Designing a minibinder against a DUF1801 domain-containing protein

The target is a DUF1801 domain-containing protein.

Target sequence: MAKNNKPASEEQVADYLGKLDHPLKDVVEALREIVLATDTEIGEQVKWNSPSFYYKGEMKEFDAKEYKRDIVVFNLHKKDTVLLVFPTGAVVNDKTGFLEGKYPDGRRMAKFSAIDEVQIKKKDLQAVLKEWLKQVEK

Starting binder sequence: SDEELEELIEQYIQYLFAMLVELEDFIKNPKKYGASPEQVREAKRRYKRTFRLYERAVKELKEVRKRLAQ

The predicted pose of the binder on its target:
């Protein structure tokens, strides 16, 4: 198996957040903490000019340029929303209703517009992340 | 380079996706935004255009990734 042993730098995300001018920065920081706390094999990086989270553990060989390791990306284009985008969210059998969208390329999403929503949706977010991790082929 | 192109296309996809999500909310919840029926019709037209751009960008990204995989 050809494995890339250079995980994305955690300093990239910390630097990104230090410079972030977004009204919902507190929501972004809270969601980052929840995502990372869900499993020790979740890593973080700045990818596509966004905070991005990926699976850093052992995985079957795959095309390194596909979304195989990508779990969720924080899309911050709108000032009133933190949009969590799951590039391969369609692989998740989401029984909670947390994931929204039916995009044909497999993207799914969840929206946060206030800090209160983070604690309300924490359990469902972590359930979705754990279900995604179960789909990883080793 | 194809690596730079891949990065730019994905950033463009992220932008288009945010627009699609916003337009869907507007179309489905016009009272929330005080939208007239004419504004909803225009939002639906914009959604169709934006979705076509999104599909094209996704296709282009797949082509670039094929080249990078070789």
């Amino acid at each position: 198996m050809a494995k890339n042993n250079k995980p994305a730098s955690e300093e990239q995300v910390a630097d990104y957040l230090g410079k972030l001018d977004h009204p919902l920065k507190d929501v972004v920081e809270a969601l980052r903490e929840i995502v990372l706390a869900t499993d020790t094999e979740i890593g973080e990086q700045v990818k596509w000019n966004s905070p991005s989270f990926y699976y850093k553990g052992e995985m079957k060989e795959f095309d390194a340029k596909e979304y195989k390791r990508d779990i969720v990306v924080f899309n911050l284009h709108k000032k009133d929303t933190v949009l969590l985008v799951f590039p391969t969210g369609a692989v998740v059998n989401d029984k909670t209703g947390f994931l929204e969208g039916k995009y044909p390329d497999g993207r799914r999403m969840a929206k946060f517009s206030a800090i209160d929503e983070v604690q309300i949706k924490k359990k469902d977010l972590q359930a979705v992340l754990k279900e995604w991790l179960k789909q990883v082929e080793k | 380079s194809d690596e730079e192109l891949e990065e730019l296309i994905e950033q463009y996809i992220q932008y288009l996706f945010a627009m699609l999500v916003e337009l869907e909310d507007f179309i489905k919840n016009p009272k929330k935004y005080g939208a007239s029926p004419e504004q909803v019709r225009e939002a639906k037209r914009r959604y169709k255009r934006t979705f076509r751009l999104y599909e094209r960008a996704v296709k282009e990204l797949k082509e670039v990734r094929k080249r990078l995989a070789q």

Every structure and binding outcome here comes from computation, and none has been measured.

1. Problem: Summarise the predicted binding consequence of the Q14E edit. Solution: Greatly reduced binding. In the binder's first helix, Gln14 hydrogen-bonds to Asn75 on a target strand. Glu14 gives this up for a salt bridge with the target's Arg107, while the binder's Glu10 loses its own bridge to that arginine. A charge at position 14 seems to disturb the surrounding pairings, and the starting binder remains the best design so far.

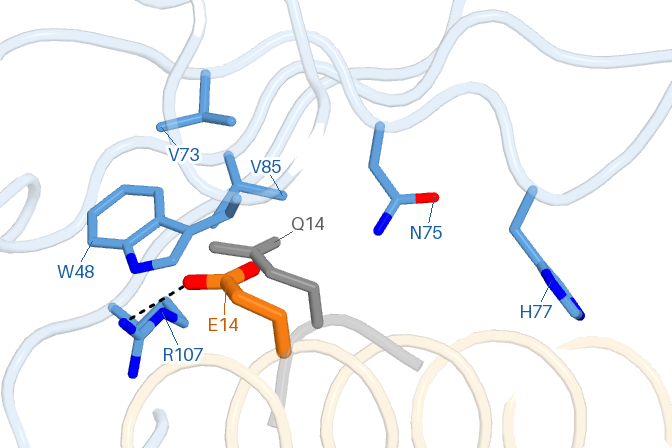
Q14E near the target's Asn75 and Arg107, with the old side chain in gray, the new one in orange and target residues in blue. Dashes in these pictures mark polar contacts in a single prediction; the text follows the consensus of the predictions, so the two can differ.

2. Problem: Is Y54Q predicted to enhance binding to the target? Solution: No, it sharply reduces predicted binding. Tyr54, in the binder's second helix, lies against the target's Asp105 and hydrogen-bonds to both it and Arg107. With glutamine, the binder cannot be placed reliably. Glutamine can also form hydrogen bonds, so tyrosine's reach and ring probably matter. Tyr54 stays.

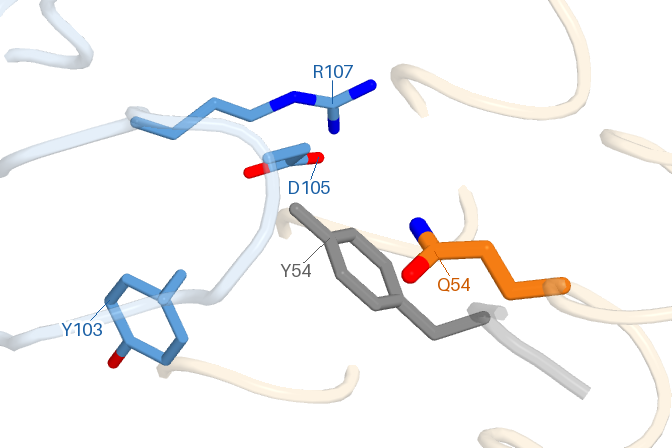
Y54Q beside the target's Tyr103, Asp105 and Arg107.

3. Problem: With E3K, I13T, A18P and F51Y, is the binder expected to become less sticky? Solution: Yes, far less sticky in the prediction, with no dependable binding arrangement. Before the edits, the binder's Glu3 has no stable partner, while Ile13 grazes the target's Arg107, Ala18 meets its His77 and Phe51 its Pro104. Proline in the middle of the first helix is a natural suspect because it breaks backbone hydrogen bonding, but the edits are not tested separately. All are dropped.

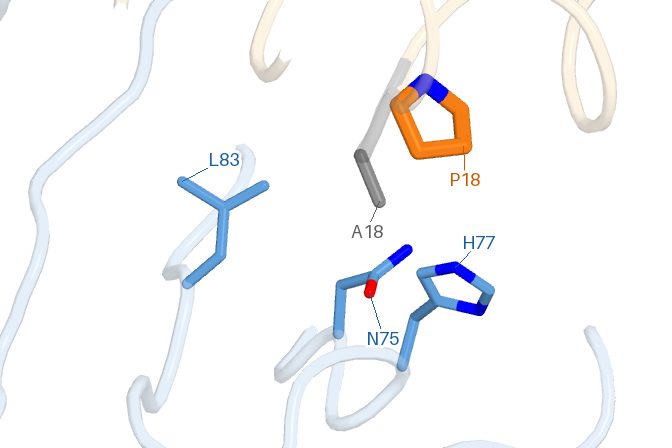
A18P near the target's Asn75, His77 and Leu83.

4. Problem: What is the predicted binding consequence of F17I? Solution: Enhanced binding. Phe17, in the binder's first helix, spreads across the target's Leu83, Val85, Tyr103, Arg107 and Met109. Ile17 touches only Val85 and Met109, both hydrophobic strand residues. The binder's Leu20 and Tyr54 now reach the target's Tyr103, and Ala18 reaches its Lys78, although Val21 and Glu24 of the binder lose contacts. The smaller side chain may let its neighbours settle more comfortably. This candidate becomes the best design so far.

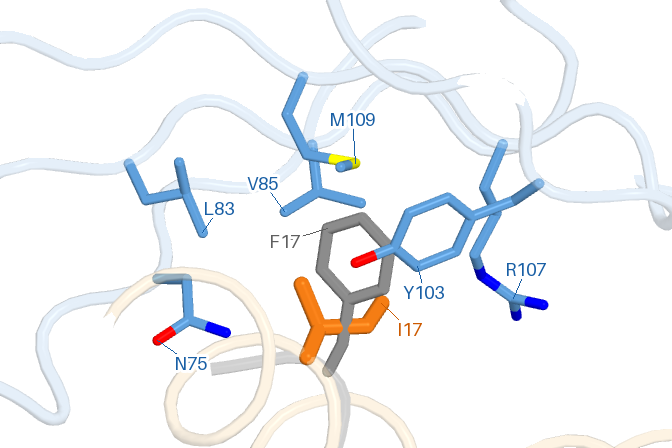
F17I among the target's Leu83, Val85, Tyr103, Arg107 and Met109.

5. Problem: Do A18T, V21L, E22R and L61F enhance predicted binding? Solution: No, they reduce it greatly, and the binder's position becomes uncertain. The binder's Ala18 had rested against the target's His77 and Lys78, Val21 against its Leu83, and Leu61 lightly against its Tyr67 and Arg107. All three grow larger, which may crowd the interface. E22R also replaces a salt-bridge partner of the target's Lys78 with a like charge. No single cause can be picked out, and none of the edits is kept.

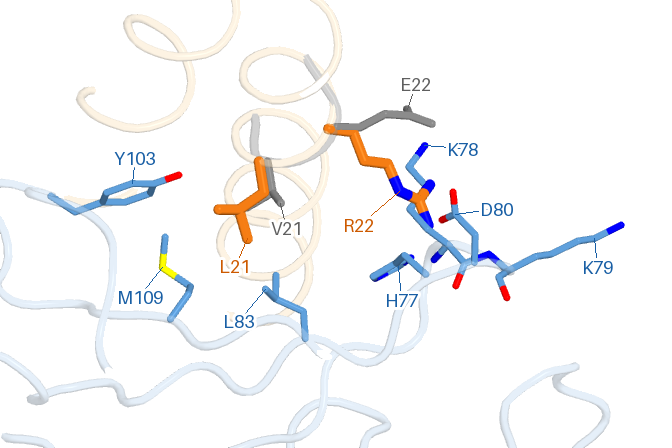
V21L and E22R, laid onto the earlier design's pose, near the target's Lys78, Leu83 and Met109.

6. Problem: With E10K, Y15K, E22D and K66F, should we expect a less sticky binder? Solution: Yes, it is predicted to be much less sticky, and no trustworthy complex emerges. The binder's Glu10 had contacted the target's Trp48 and Tyr67 and paired with its Arg107, which a lysine could repel. Y15K removes a ring from the target's His77, E22D shortens the acid that reaches its Lys78, and position 66 has no stable contact to lose. These changes may add up, and the candidate is discarded.

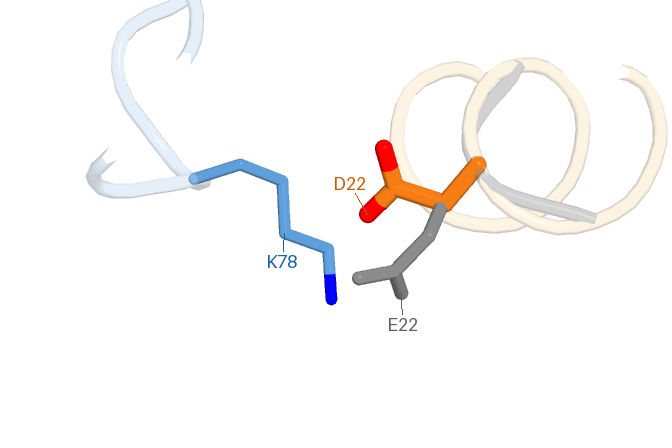
E22D, laid onto the earlier design's pose, beside the target's Lys78.

7. Problem: Summarise the predicted effect of D2L, E10G, Q14L and E55M. Solution: Enhanced binding. The binder's Leu14 gains hydrophobic contact with the target's Val73 and Val85, and a backbone hydrogen bond to its Asn75 survives. In the second helix, Met55 reaches the target's Pro104, where Glu55 had no lasting contact. The binder's Gly10 gives up the glutamate's bonds to the target's Tyr67 and Arg107, and position 2 stays off the interface. Elsewhere, the binder's Glu7 gains a hydrogen bond to the target's Asn49 backbone, and Leu61 meets its Tyr67. Added nonpolar contact plausibly outweighs the lost polar bonds, though the credit belongs to the group. All four edits join F17I in the best design so far.

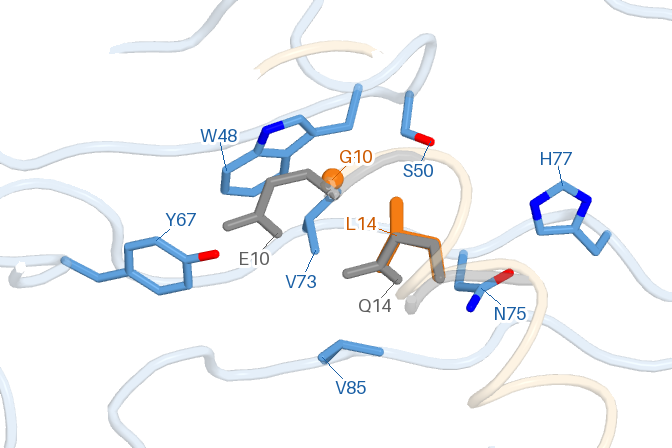
Q14L and E10G near the target's Trp48, Tyr67, Val73, Asn75 and Val85.

8. Problem: Does K66E enhance predicted binding? Solution: No, it is essentially unaltered. Lys66, near the end of the binder's second helix, only skims the target's Lys65, and Glu66 makes no stable contact. Opposite charges probably offer little unless the side chains actually meet. The edit is not adopted.

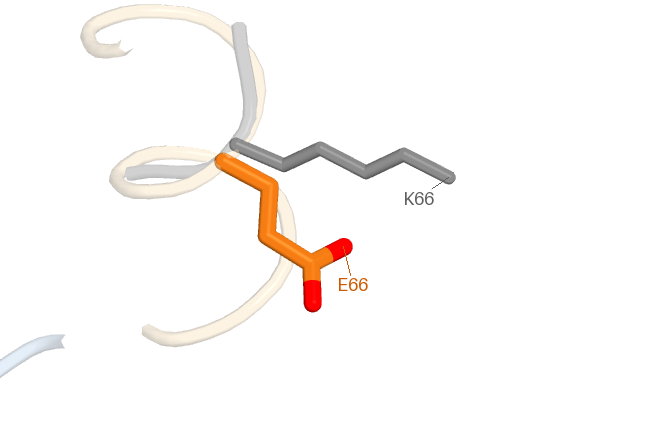
K66E, with no target residue close enough to be drawn.

9. Problem: With A18N, F51L, M55V and K62E, does the modelled binder become less sticky? Solution: Yes, far less sticky by prediction. The binder's Asn18 gains a hydrogen bond to the target's Asn75 and still meets its His77, but no longer its Lys78. In the second helix, Phe51 and Met55 had both covered the target's Pro104; Leu51 loses it and Val55 hardly reaches it. K62E removes only a faint touch on the target's Lys65. Uncovering the proline may be costly, as may enlarging position 18. The candidate is set aside.

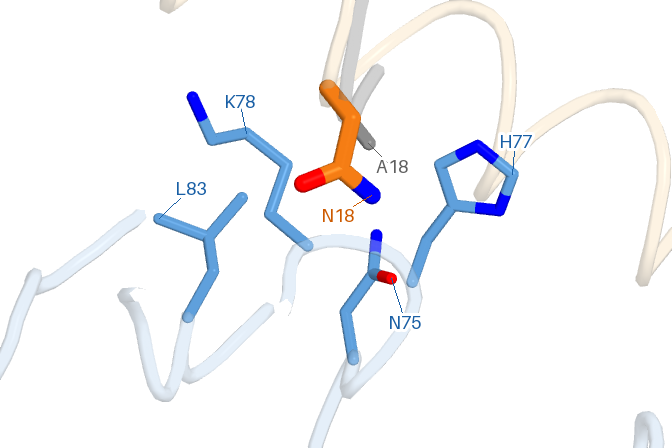
A18N beside the target's Asn75, His77 and Lys78.

10. Problem: What is the predicted consequence of L68I? Solution: Binding is about the same. Neither leucine nor isoleucine at this position, at the end of the binder's second helix, stays in touch with the target, so reshaping the side chain probably has little to act on. Leu68 is retained.

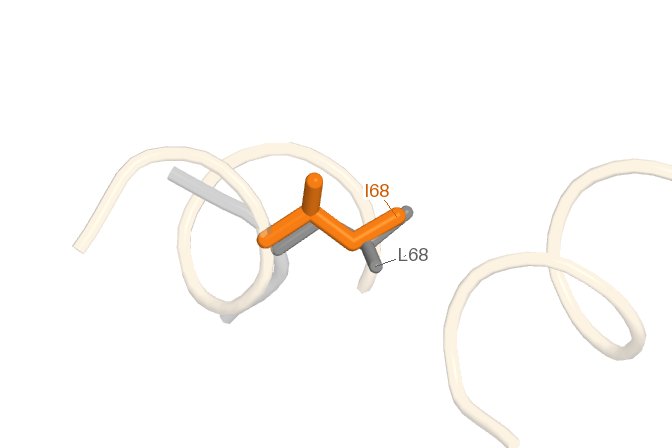
L68I, with no target residue near enough to be shown.

11. Problem: Is E6D expected to enhance binding? Solution: No, predicted binding hardly changes. Early in the binder's first helix, glutamate and aspartate both just brush the target's Trp48 and carry the same charge. The binder's Leu61 loses contact with the target's Tyr67, apparently at little cost. The edit is left out.

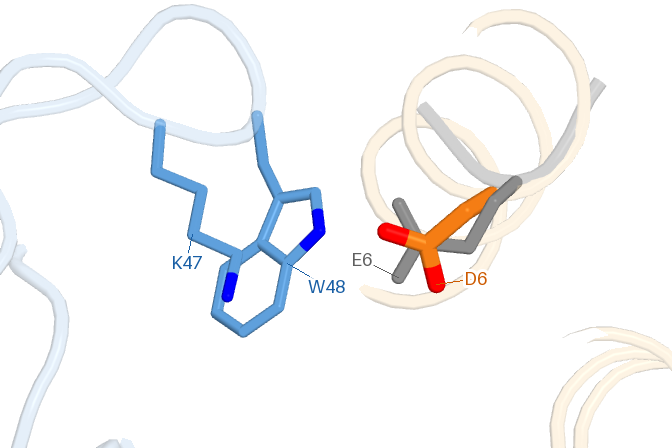
E6D near the target's Lys47 and Trp48.

12. Problem: With M19D, is the binder predicted to become less sticky? Solution: No, it is predicted to be about equally sticky. Met19, in the binder's first helix, has no regular partner, whereas Asp19 forms a salt bridge with the target's Lys78. The binder's Glu24 also regains a hydrogen bond to the target's Tyr103. The contacts do not explain the lack of gain, though Lys78 already pairs with the binder's Glu22, and another acid may add little. Met19 stays.

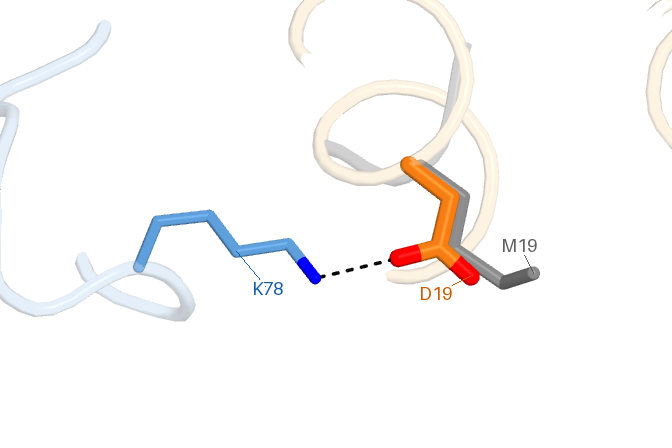
M19D beside the target's Lys78.

13. Problem: Summarise the predicted binding consequence of L14F. Solution: Reduced binding. The binder's Phe14 keeps leucine's contacts with the target's Val73, Val85 and Asn75, and also reaches its Trp48. The binder's Tyr54 gains a hydrogen bond to the target's Arg107, while Leu61 leaves its Tyr67. These changes do not clearly account for the decline; the rigid ring may simply fit less well. Leu14 is kept.

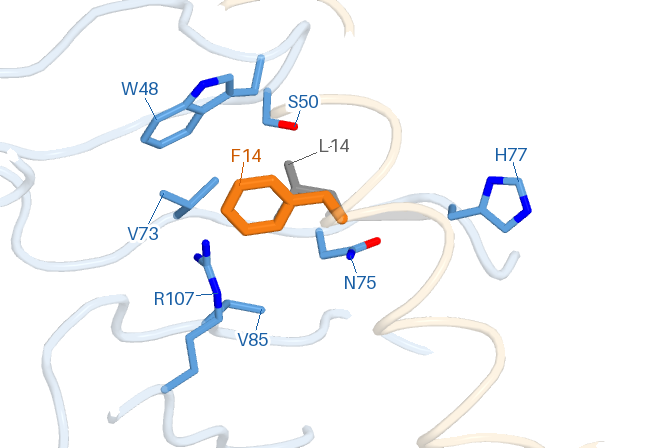
L14F among the target's Trp48, Val73, Asn75 and Val85.

14. Problem: Does Y54H enhance predicted binding? Solution: No, it reduces it greatly. The binder's Tyr54 lies against the target's Tyr103, Asp105 and Arg107 and hydrogen-bonds to Asp105. His54 manages only a hydrogen bond to Arg107. The binder's Leu14, Leu20 and Val58 also lose contacts, though Ile17 gains one with that arginine. As with glutamine, a shorter polar side chain seems unable to fill tyrosine's place along this target loop. The edit is rejected.

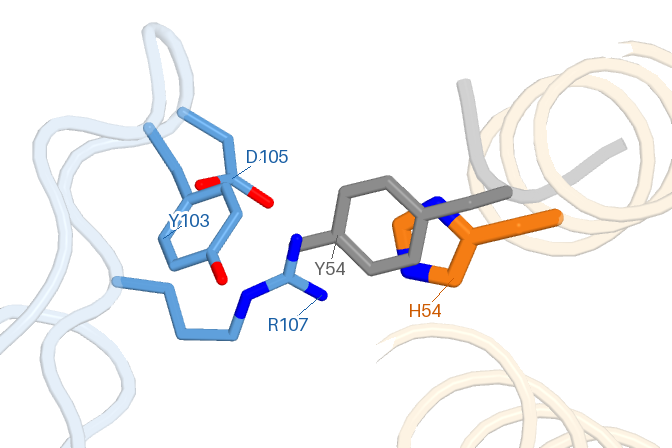
Y54H beside the target's Tyr103, Asp105 and Arg107.

15. Problem: With G10E, L14E, Y15K and M55E, is the binder expected to become less sticky? Solution: Yes, much less sticky in the prediction, and it sits differently on the target. The binder's Glu10 now pairs with the target's Lys78, far from Gly10's place by Trp48. Glu14 leaves the target's Val73, Asn75 and Val85 for its Leu83, Arg107 and Met109. The binder's Lys15 loses the tyrosine's contact with the target's His77, and Glu55 no longer reaches its Pro104. Charging these nonpolar contact sites probably undermines the earlier arrangement, in line with Q14E. Nothing is carried forward.

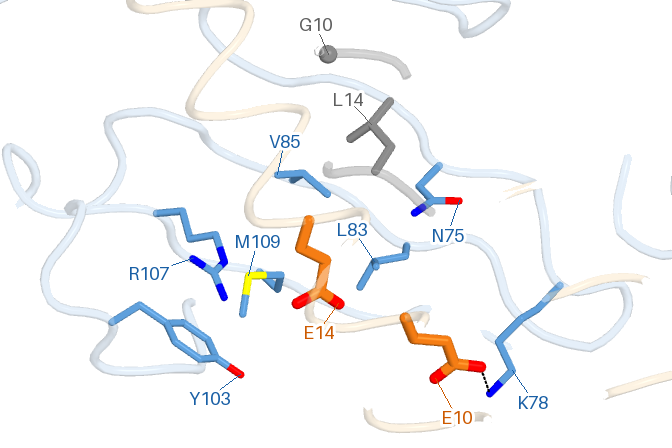
L14E and G10E near the target's Lys78, Leu83, Arg107 and Met109.

16. Problem: What is the predicted effect of A69F? Solution: Binding is essentially unaltered. At the tip of the binder's second helix, Ala69 grazes the target's Ala64. Phe69 rests against both Ala64 and Lys65 of that loop, while the binder's Leu61 loses the target's Tyr67. Extra contact at this edge seems to be worth little, and Ala69 remains.

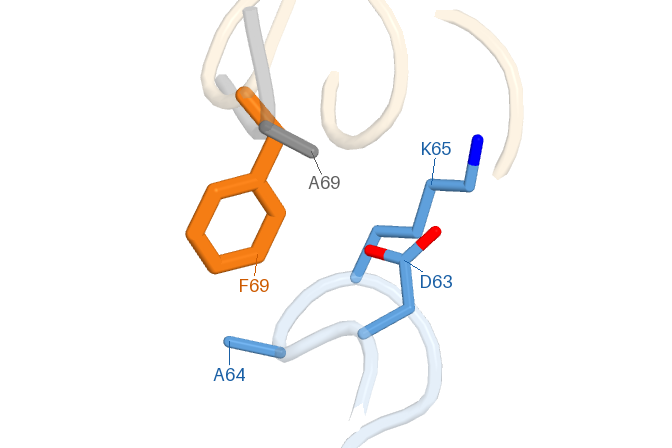
A69F near the target's Asp63, Ala64 and Lys65.

17. Problem: Do E7W, I13L, I17M and A18N enhance predicted binding? Solution: No, they reduce it sharply, leaving the binder's placement in doubt. All lie in the first helix. The binder's Glu7 had hydrogen-bonded to the backbone of the target's Trp48 and Asn49, a role tryptophan is poorly suited to copy. The other edits reshape side chains that met the target's Arg107 (Ile13), Val85 and Met109 (Ile17), and His77 and Lys78 (Ala18). Their separate effects are unknown, and the candidate is dropped.

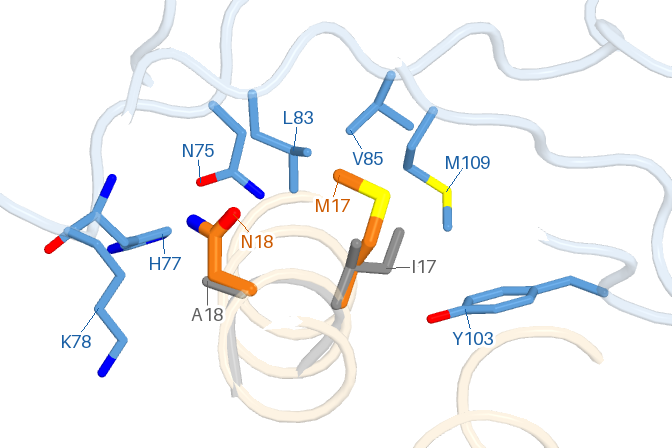
I17M and A18N, laid onto the earlier design's pose, near the target's His77, Lys78, Val85 and Met109.

18. Problem: With L14I, is the binder predicted to become less sticky? Solution: Yes, predicted binding is weaker. The binder's Ile14 touches the target's Asn75 and keeps the backbone hydrogen bond, but loses leucine's contacts with its Val73 and Val85. The binder's Ile17 also loses the target's Met109. Isoleucine branches closer to the backbone, which may keep it from reaching the valines. Together with L14F, this suggests that shape matters here as well as hydrophobicity. Leu14 stays.

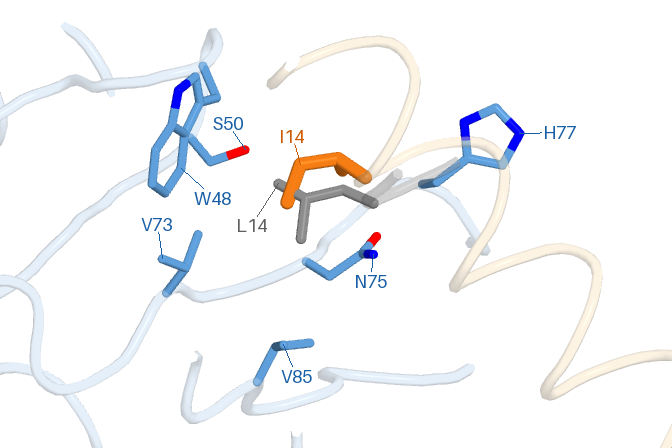
L14I near the target's Val73, Asn75 and Val85.

The best design overall is candidate 7, carrying D2L, E10G, Q14L, F17I and E55M. It is predicted to bind far better than the starting binder, and its interface is modelled with confidence.

Final binder sequence: SLEELEELIGQYILYLIAMLVELEDFIKNPKKYGASPEQVREAKRRYKRTFRLYMRAVKELKEVRKRLAQ

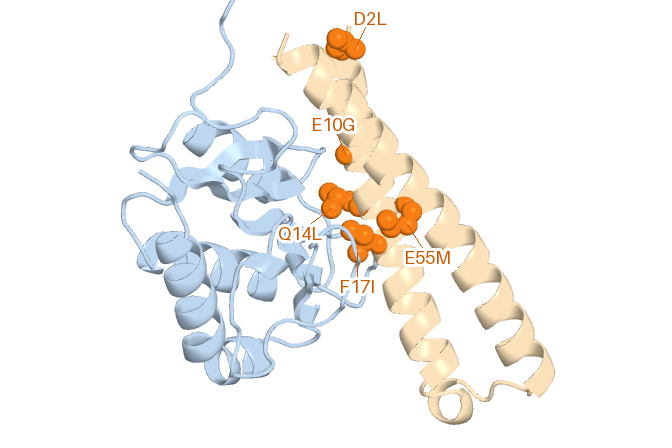
The final complex, with the target in pale blue, the binder in pale orange and the side chains that differ from the start as orange spheres.

The predictions favor a first helix that lays well-fitted aliphatic side chains on the target's strands. At binder position 14, leucine reaches the target's Val73 and Val85 and does better than phenylalanine or isoleucine. At position 17, isoleucine meets the target's Val85 and Met109 and does better than phenylalanine. Around them, the binder's Glu7 bonds to the target's Trp48 and Asn49 backbone, Tyr15 and Ala18 meet its His77, Val21 covers its Leu83, and Glu22 pairs with its Lys78, though none of these is tested alone.

On the second helix, the predictions favor tyrosine at position 54, against the target's Tyr103, Asp105 and Arg107. Large nonpolar residues at binder positions 51 and 55, covering the target's Pro104, also appear helpful, on the evidence of combined edits.

The predictions argue against an acid at binder position 14 and against shorter polar replacements for Tyr54. Replacing Ala18 also looks risky, although that only ever happens alongside other edits. Little is predicted to come from the edits tried at peripheral positions 6, 19, 66, 68 and 69, even when they add a salt bridge or a new surface contact.